Side-chain changes in a minibinder against an Actinomadura acyl carrier protein

The binder covered a largely helical surface of the acyl carrier protein from Actinomadura, where exposed leucine, valine and methionine side chains lay beside several acidic residues. All structures and binding outcomes described here were computed, and none was measured experimentally.

Target sequence: MDRAKELDLATQIKDVMISVLELNIGREQLDEKVSLYSPIVGLDSLSLLHILVAIEKRFDIEIDDEDVMSAELRNVGSLVHMISGVIDAKGH

Starting binder, 65 residues: SREAMIAMLKALIRQLFRQKKRLIKEIQAAKKNGDDPKEIARKERILLAKGKLMDEYVAQLAALQ

Here is the predicted structure of the unmutated complex.
């Protein structure tokens, strides 16, 4: 995936996170190094799954349990990277 | 055998992960359609129970690996 498409992907994922988690912040506060477990995001297993379902619908992909476990999700960047990899594997 | 148990746990985890995603979609559709709040709450309780069960299987799998 080229850089311009990856930046667009990151923008869309941040918008999904803000919408699903009802965050009171702008996209610029979800820099790639922001921890998913920080108080700003406060991600848990259920909220993560809601985000993944929204992403699956937006990009017409399927994210499995092994995709999530192998990614070792830590921050916004690792989430974007995982989704980018799933999109590329599906030939989108 | 240990290998058979690992394979069974992986299958159960995948099944639960997919069931949870499907149930989330059902709950979202039910809310959009204005379905009975008691039925929505029941589905939400099932979703939480599946999450707990999946966590238990993930822990069991980790103990075998």
């Amino acid at each position: 995936m080229d850089r311009a498409k990856e930046l667009d992907l990151a923008t869309q994922i941040k918008d999904v996170m803000i919408s699903v988690l009802e965050l009171n912040i702008g996209r610029e506060q979800l820099d790639e190094k922001v921890s998913l477990y920080s108080p700003i995001v406060g991600l848990d297993s259920l909220s993560l799954l809601h985000i993944l379902v929204a992403i699956e619908k937006r990009f017409d992909i399927e994210i499995d349990d092994e995709d999530v476990m192998s990614a070792e999700l830590r921050n916004v960047g690792s989430l974007v990277h995982m989704i980018s990899g799933v999109i590329d594997a599906k030939g989108h | 055998s240990r290998e058979a148990m690992i394979a069974m746990l992986k299958a159960l985890i995948r099944q639960l992960f997919r069931q949870k995603k499907r149930l989330i979609k059902e709950i979202q559709a039910a809310k959009k359609n204005g379905d009975d709040p008691k039925e929505i709450a029941r589905k939400e309780r099932i979703l939480l129970a599946k999450g707990k069960l999946m966590d238990e299987y993930v822990a069991q799998l980790a103990a075998l690996q």

Each mutant was made from, and compared with, the best design so far, termed the reference. A change was carried forward only where stated.

Ile24Tyr altered a residue in binder helix 1 that rested against target Leu49, His50 and Val53. With it in place, predicted binding was much weaker than for the reference. Tyrosine kept these neighbours and hydrogen-bonded to His50, but binder Ile13 lost contact with target Asp65, and binder Phe17 with target Leu49. The larger ring may have disturbed the seating of the helix.

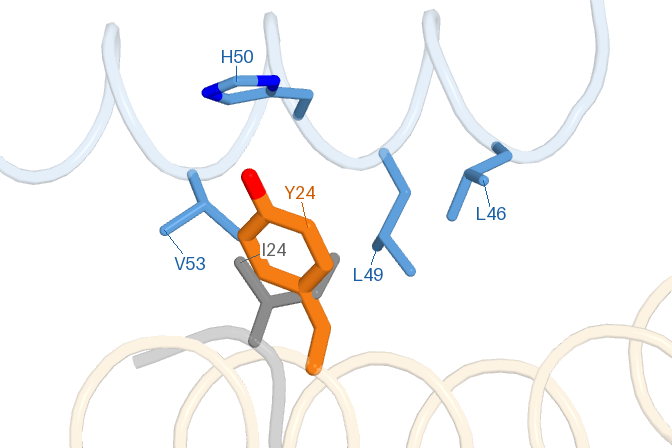
Ile24Tyr, with the old side chain in gray, the new one in orange, and target Leu46, Leu49, His50 and Val53 in blue. These views use one predicted model apiece and draw its polar contacts as dashes; the text counts only contacts that most of the models share.

Gln28Lys replaced a helix 1 glutamine that only grazed target His50 and Val53. For predicted binding, the change was neutral. Lysine found no lasting partner, suggesting that this position contributed little in the starting design.

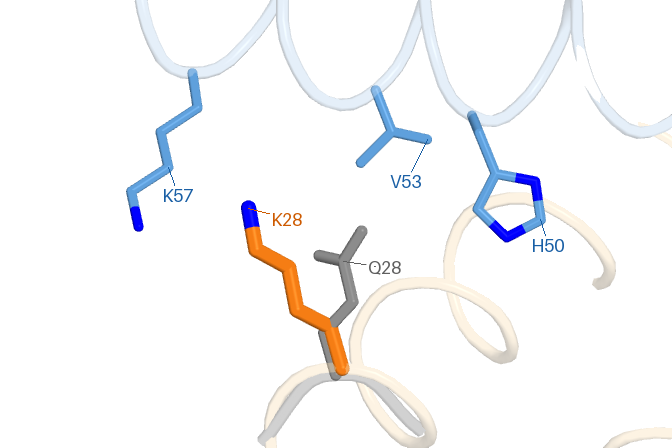
Gln28Lys with target His50, Val53 and Lys57.

Lys21Phe replaced a helix 1 lysine that lay across target Leu49, Val53 and Glu56, formed a salt bridge with Glu56 and hydrogen-bonded to the backbone of target Ile63. The change was predicted to be highly detrimental. The mutant could not be placed reliably on the target, plausibly because phenylalanine could supply neither polar interaction.

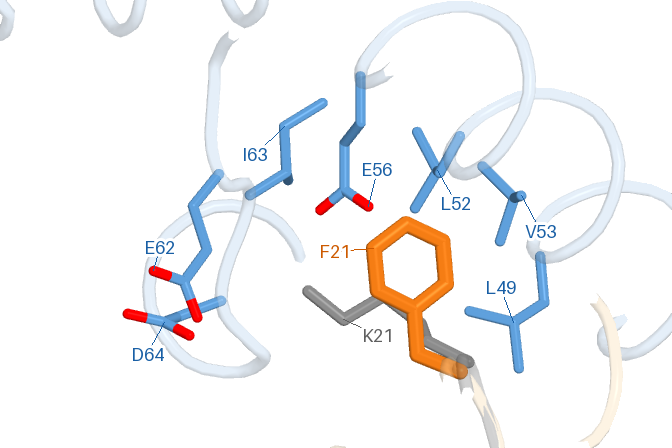
Lys21Phe, overlaid on the reference pose, with target Leu49, Val53, Glu56 and Ile63.

Arg14Tyr replaced the helix 1 arginine that formed salt bridges with target Asp65 and Glu66. Under this change, computed binding was far worse. Tyrosine only brushed target Asp64 and Asp65, binder Phe17 left target Val68, and binder Arg18 lost its salt bridge to Asp64. This acidic patch probably needed a positive partner.

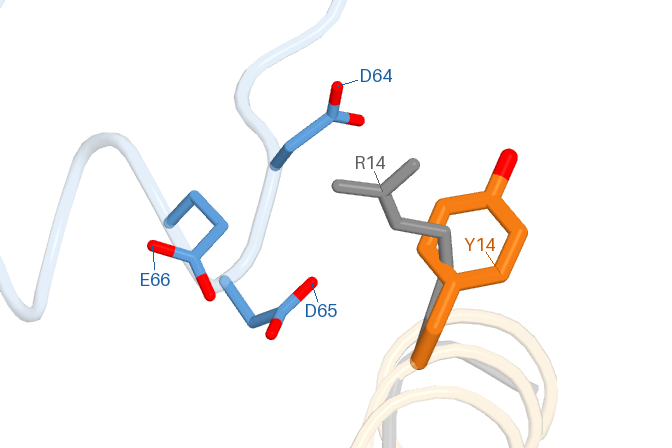
Arg14Tyr with target Asp64, Asp65 and Glu66.

Val58Ser altered a helix 2 valine in marginal contact with target Met69. With serine in place, predicted binding was about the same. Serine made no persistent contact and binder Ile13 parted from target Asp65, so neither original contact appeared important.

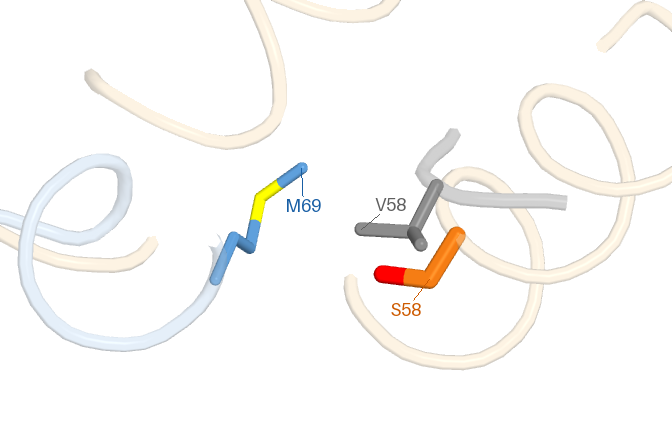
Val58Ser with target Met69.

Leu47Met exchanged the helix 2 leucine that sat against target Leu46. In terms of modelled binding, this was detrimental. Methionine met the same residue, so the contacts did not explain the loss.

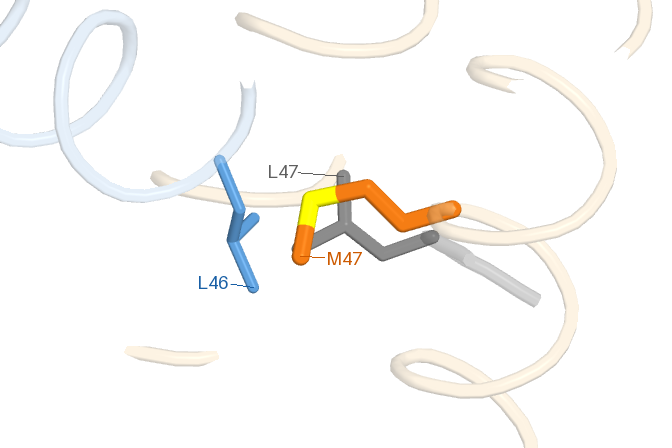
Leu47Met with target Leu46.

Ile24Thr put a smaller, polar residue where isoleucine met target Leu49, His50 and Val53. It was predicted to impair binding relative to the reference. Threonine retained these neighbours, but binder Phe17 again lost target Leu49. Together with the tyrosine mutant, this suggested a preference for a medium-sized, nonpolar side chain.

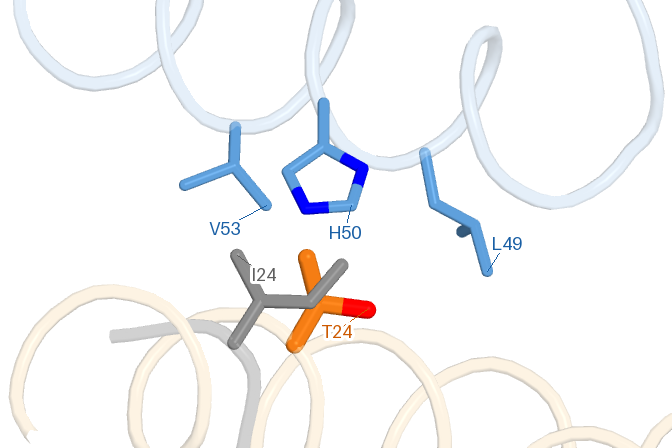
Ile24Thr with target Leu49, His50 and Val53.

Ala29Lys changed a helix 1 alanine that had no consistent contact with the target. Computed binding was essentially unaffected. Lysine had none either, which probably explained why the added charge was tolerated.

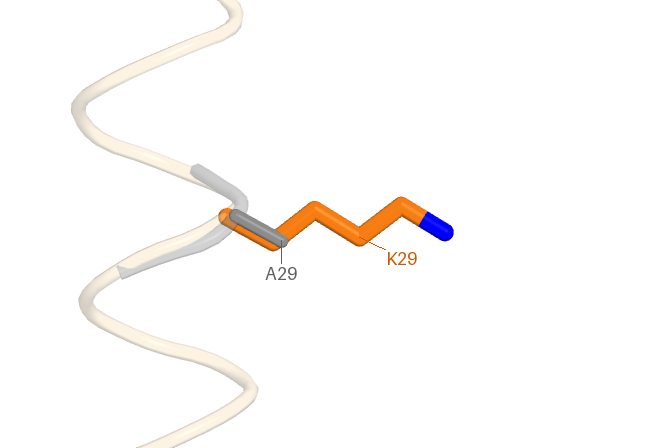
Ala29Lys, with no target residue near enough to be shown.

Lys20Gln removed the charge from a helix 1 residue lying against target Leu49. With glutamine in place, predicted binding was much stronger, and this mutant became the reference. Glutamine only skimmed target Leu46 and Leu49. Binder Phe17 gained target Leu52, binder Arg18 moved its salt bridge from target Asp64 to Asp65 and packed there, and binder Ile13 lost Asp65. The gain may have come from removing a charge beside the leucines, from these rearrangements, or from both.

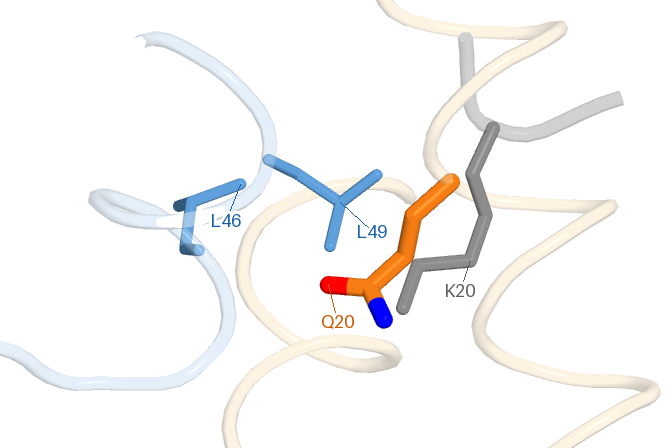
Lys20Gln with target Leu46 and Leu49.

Gln28Lys was tried on the new reference, in which binder Gln28 hydrogen-bonded to target Lys57. For predicted binding, the change was detrimental. The new lysine made only glancing contact with target Val53, while target Leu49 gained contact with binder Gln20 and lost it with binder Lys21. Trading a hydrogen bond for a like charge near Lys57 could explain why a formerly neutral change now carried a cost.

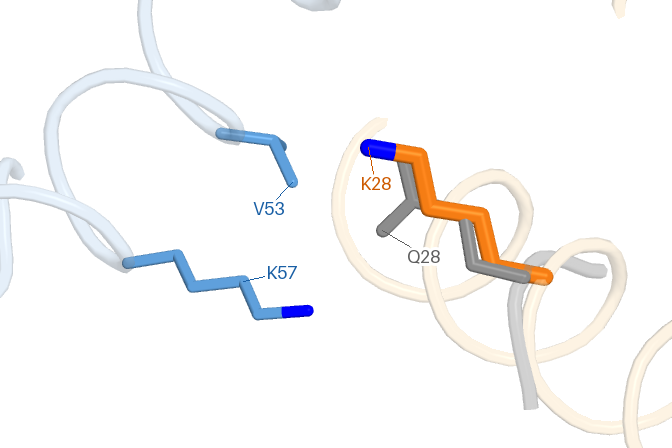
Gln28Lys with target Val53 and Lys57.

Lys21Asp reversed the charge of the residue that spanned target Leu49 and Val53 and engaged target Glu56 and the Ile63 backbone. It was predicted to be strongly detrimental relative to the reference. No dependable binding arrangement emerged. Aspartate was probably too short, unable to donate the hydrogen bond, and repelled by Glu56.

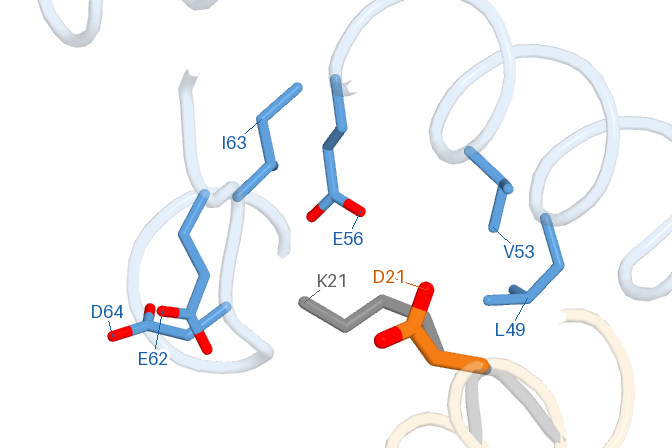
Lys21Asp, overlaid on the reference pose, with target Leu49, Val53, Glu56 and Ile63.

Gln20Met replaced the glutamine that lightly touched target Leu46 and Leu49. Under this change, computed binding was better, and the mutant became the reference. Methionine settled against both leucines, and binder Arg14 gained contact with target Met69. A nonpolar side chain presumably suited this hydrophobic patch better than an amide or a charged amine.

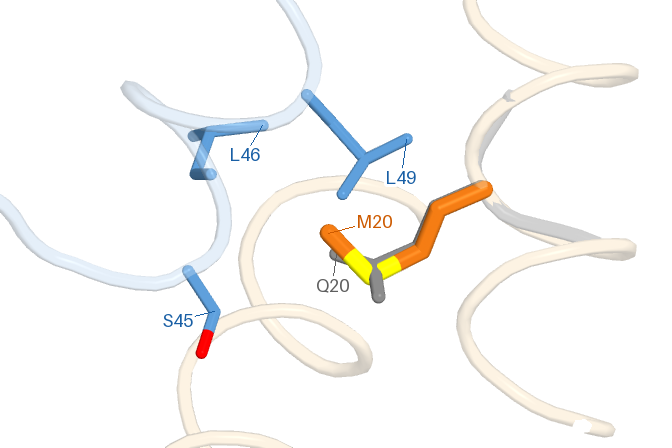
Gln20Met with target Ser45, Leu46 and Leu49.

Arg14Lys exchanged the arginine that now lay against target Asp65 and Met69 and formed a salt bridge with Asp65. With lysine in place, predicted binding roughly matched the reference. Lysine kept the packing and paired with target Glu66 instead, while binder Arg18 lost its packing against Asp65. Given the tyrosine result, positive charge seemed to matter more than which basic residue supplied it.

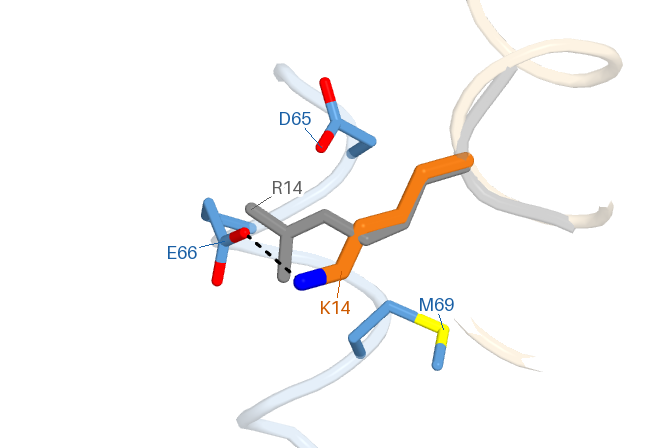
Arg14Lys with target Asp65, Glu66 and Met69.

Met20Val shortened the side chain covering target Leu46 and Leu49. As far as modelled binding went, this was neutral. Valine retained only Leu49, suggesting that nonpolar character counted for more than length here.

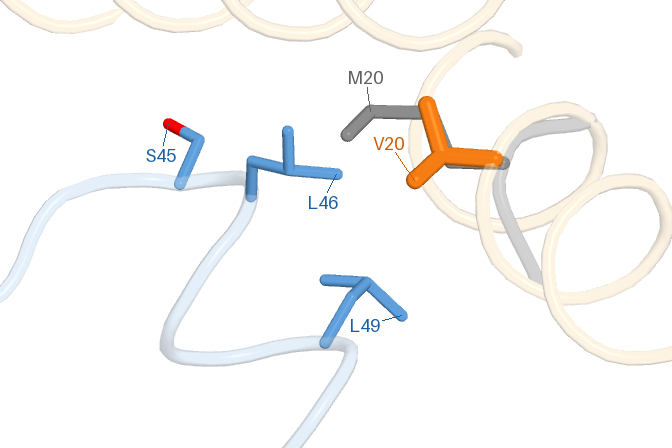
Met20Val with target Ser45, Leu46 and Leu49.

Lys25Tyr replaced a helix 1 lysine that contacted target Val53 and formed a salt bridge with target Glu56. It was predicted to be neutral relative to the reference. Tyrosine lay against target Val53 and Lys57 and hydrogen-bonded to Glu56, which may have offset the lost ion pair.

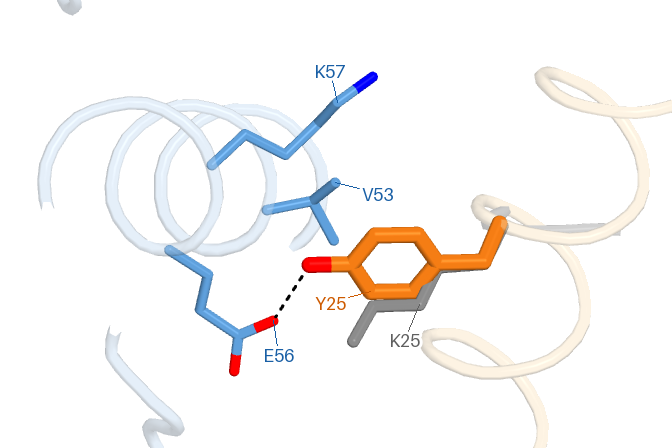
Lys25Tyr with target Val53, Glu56 and Lys57.

Met54Leu altered the helix 2 methionine resting on target Ser45. Computed binding was essentially unchanged. Leucine preserved the contact and apparently served equally well.

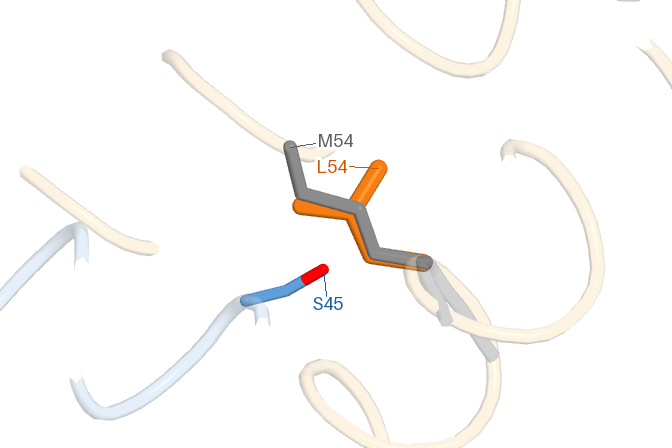
Met54Leu with target Ser45.

Asp55Ala truncated a helix 2 aspartate that hydrogen-bonded to the side chain and backbone of target Ser45, close to the like charge of target Asp44. With alanine in place, predicted binding was weaker. Alanine had no stable contact, and binder Met20 lost target Leu49. The hydrogen bonds probably outweighed any repulsion from Asp44.

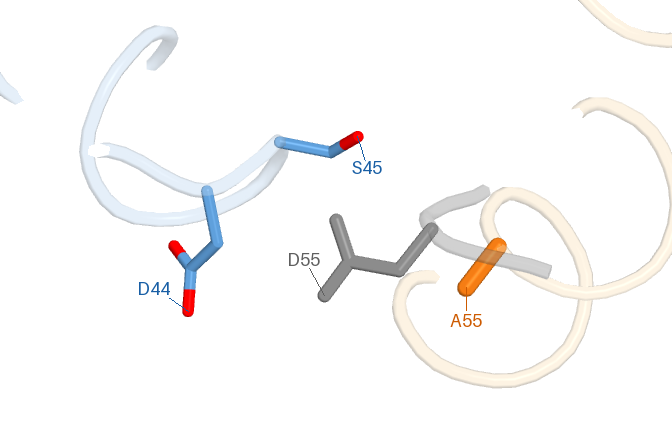
Asp55Ala with target Asp44 and Ser45.

Phe17Leu replaced the helix 1 ring nestled among target Leu49, Leu52, Asp64, Asp65 and Val68. For predicted binding, the change was neutral. Leucine gave up Leu52 and Asp64 but reached target Met69, as did binder Ile13, while binder Lys21 lost target Leu49. The redistributed packing appeared to compensate for the missing ring.

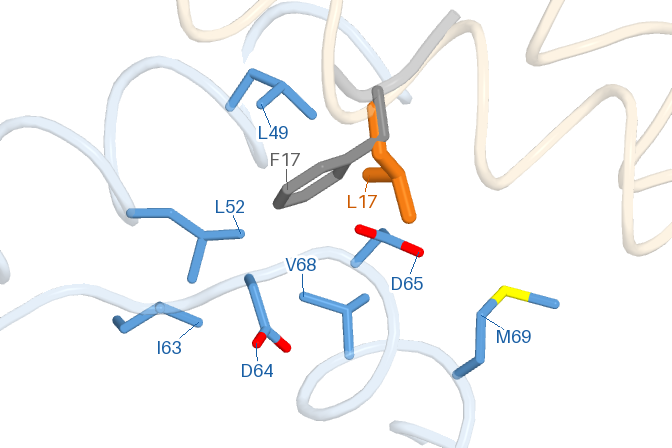
Phe17Leu with target Leu49, Leu52, Asp64, Asp65, Val68 and Met69.

The best design overall differed from the start only by Lys20Met, reached through Lys20Gln and then Gln20Met. Its predicted binding was far better than that of the starting binder, and its interface was modelled with confidence.

Final binder: SREAMIAMLKALIRQLFRQMKRLIKEIQAAKKNGDDPKEIARKERILLAKGKLMDEYVAQLAALQ

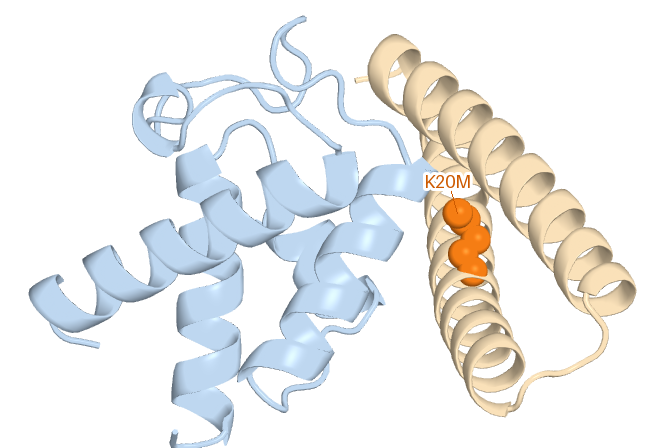
The final complex, with the target in pale blue, the binder in pale orange and the side chain changed by Lys20Met as orange spheres.

Overall, the predictions favored a binder whose first helix laid nonpolar side chains on the target's hydrophobic patch and positive ones on its acidic border. Binder position 20 did best with methionine or valine against target Leu49, position 24 with isoleucine against target Leu49, His50 and Val53, and position 17 accepted phenylalanine or leucine. The favored charges were lysine at binder position 21, reaching target Glu56 and the Ile63 backbone, and arginine or lysine at position 14, beside target Asp65 and Glu66. On binder helix 2, Leu47 was preferred against target Leu46, and Asp55 as the hydrogen-bond partner of target Ser45.

Binder positions 25, 29, 54 and 58 tolerated the one change tried at each. The predictions disfavored lysine at binder position 20, loss of the basic side chain at 14 or 21, a bulky or polar residue at 24, methionine at 47 and alanine at 55. They also disfavored lysine at 28 once the glutamine there had engaged target Lys57.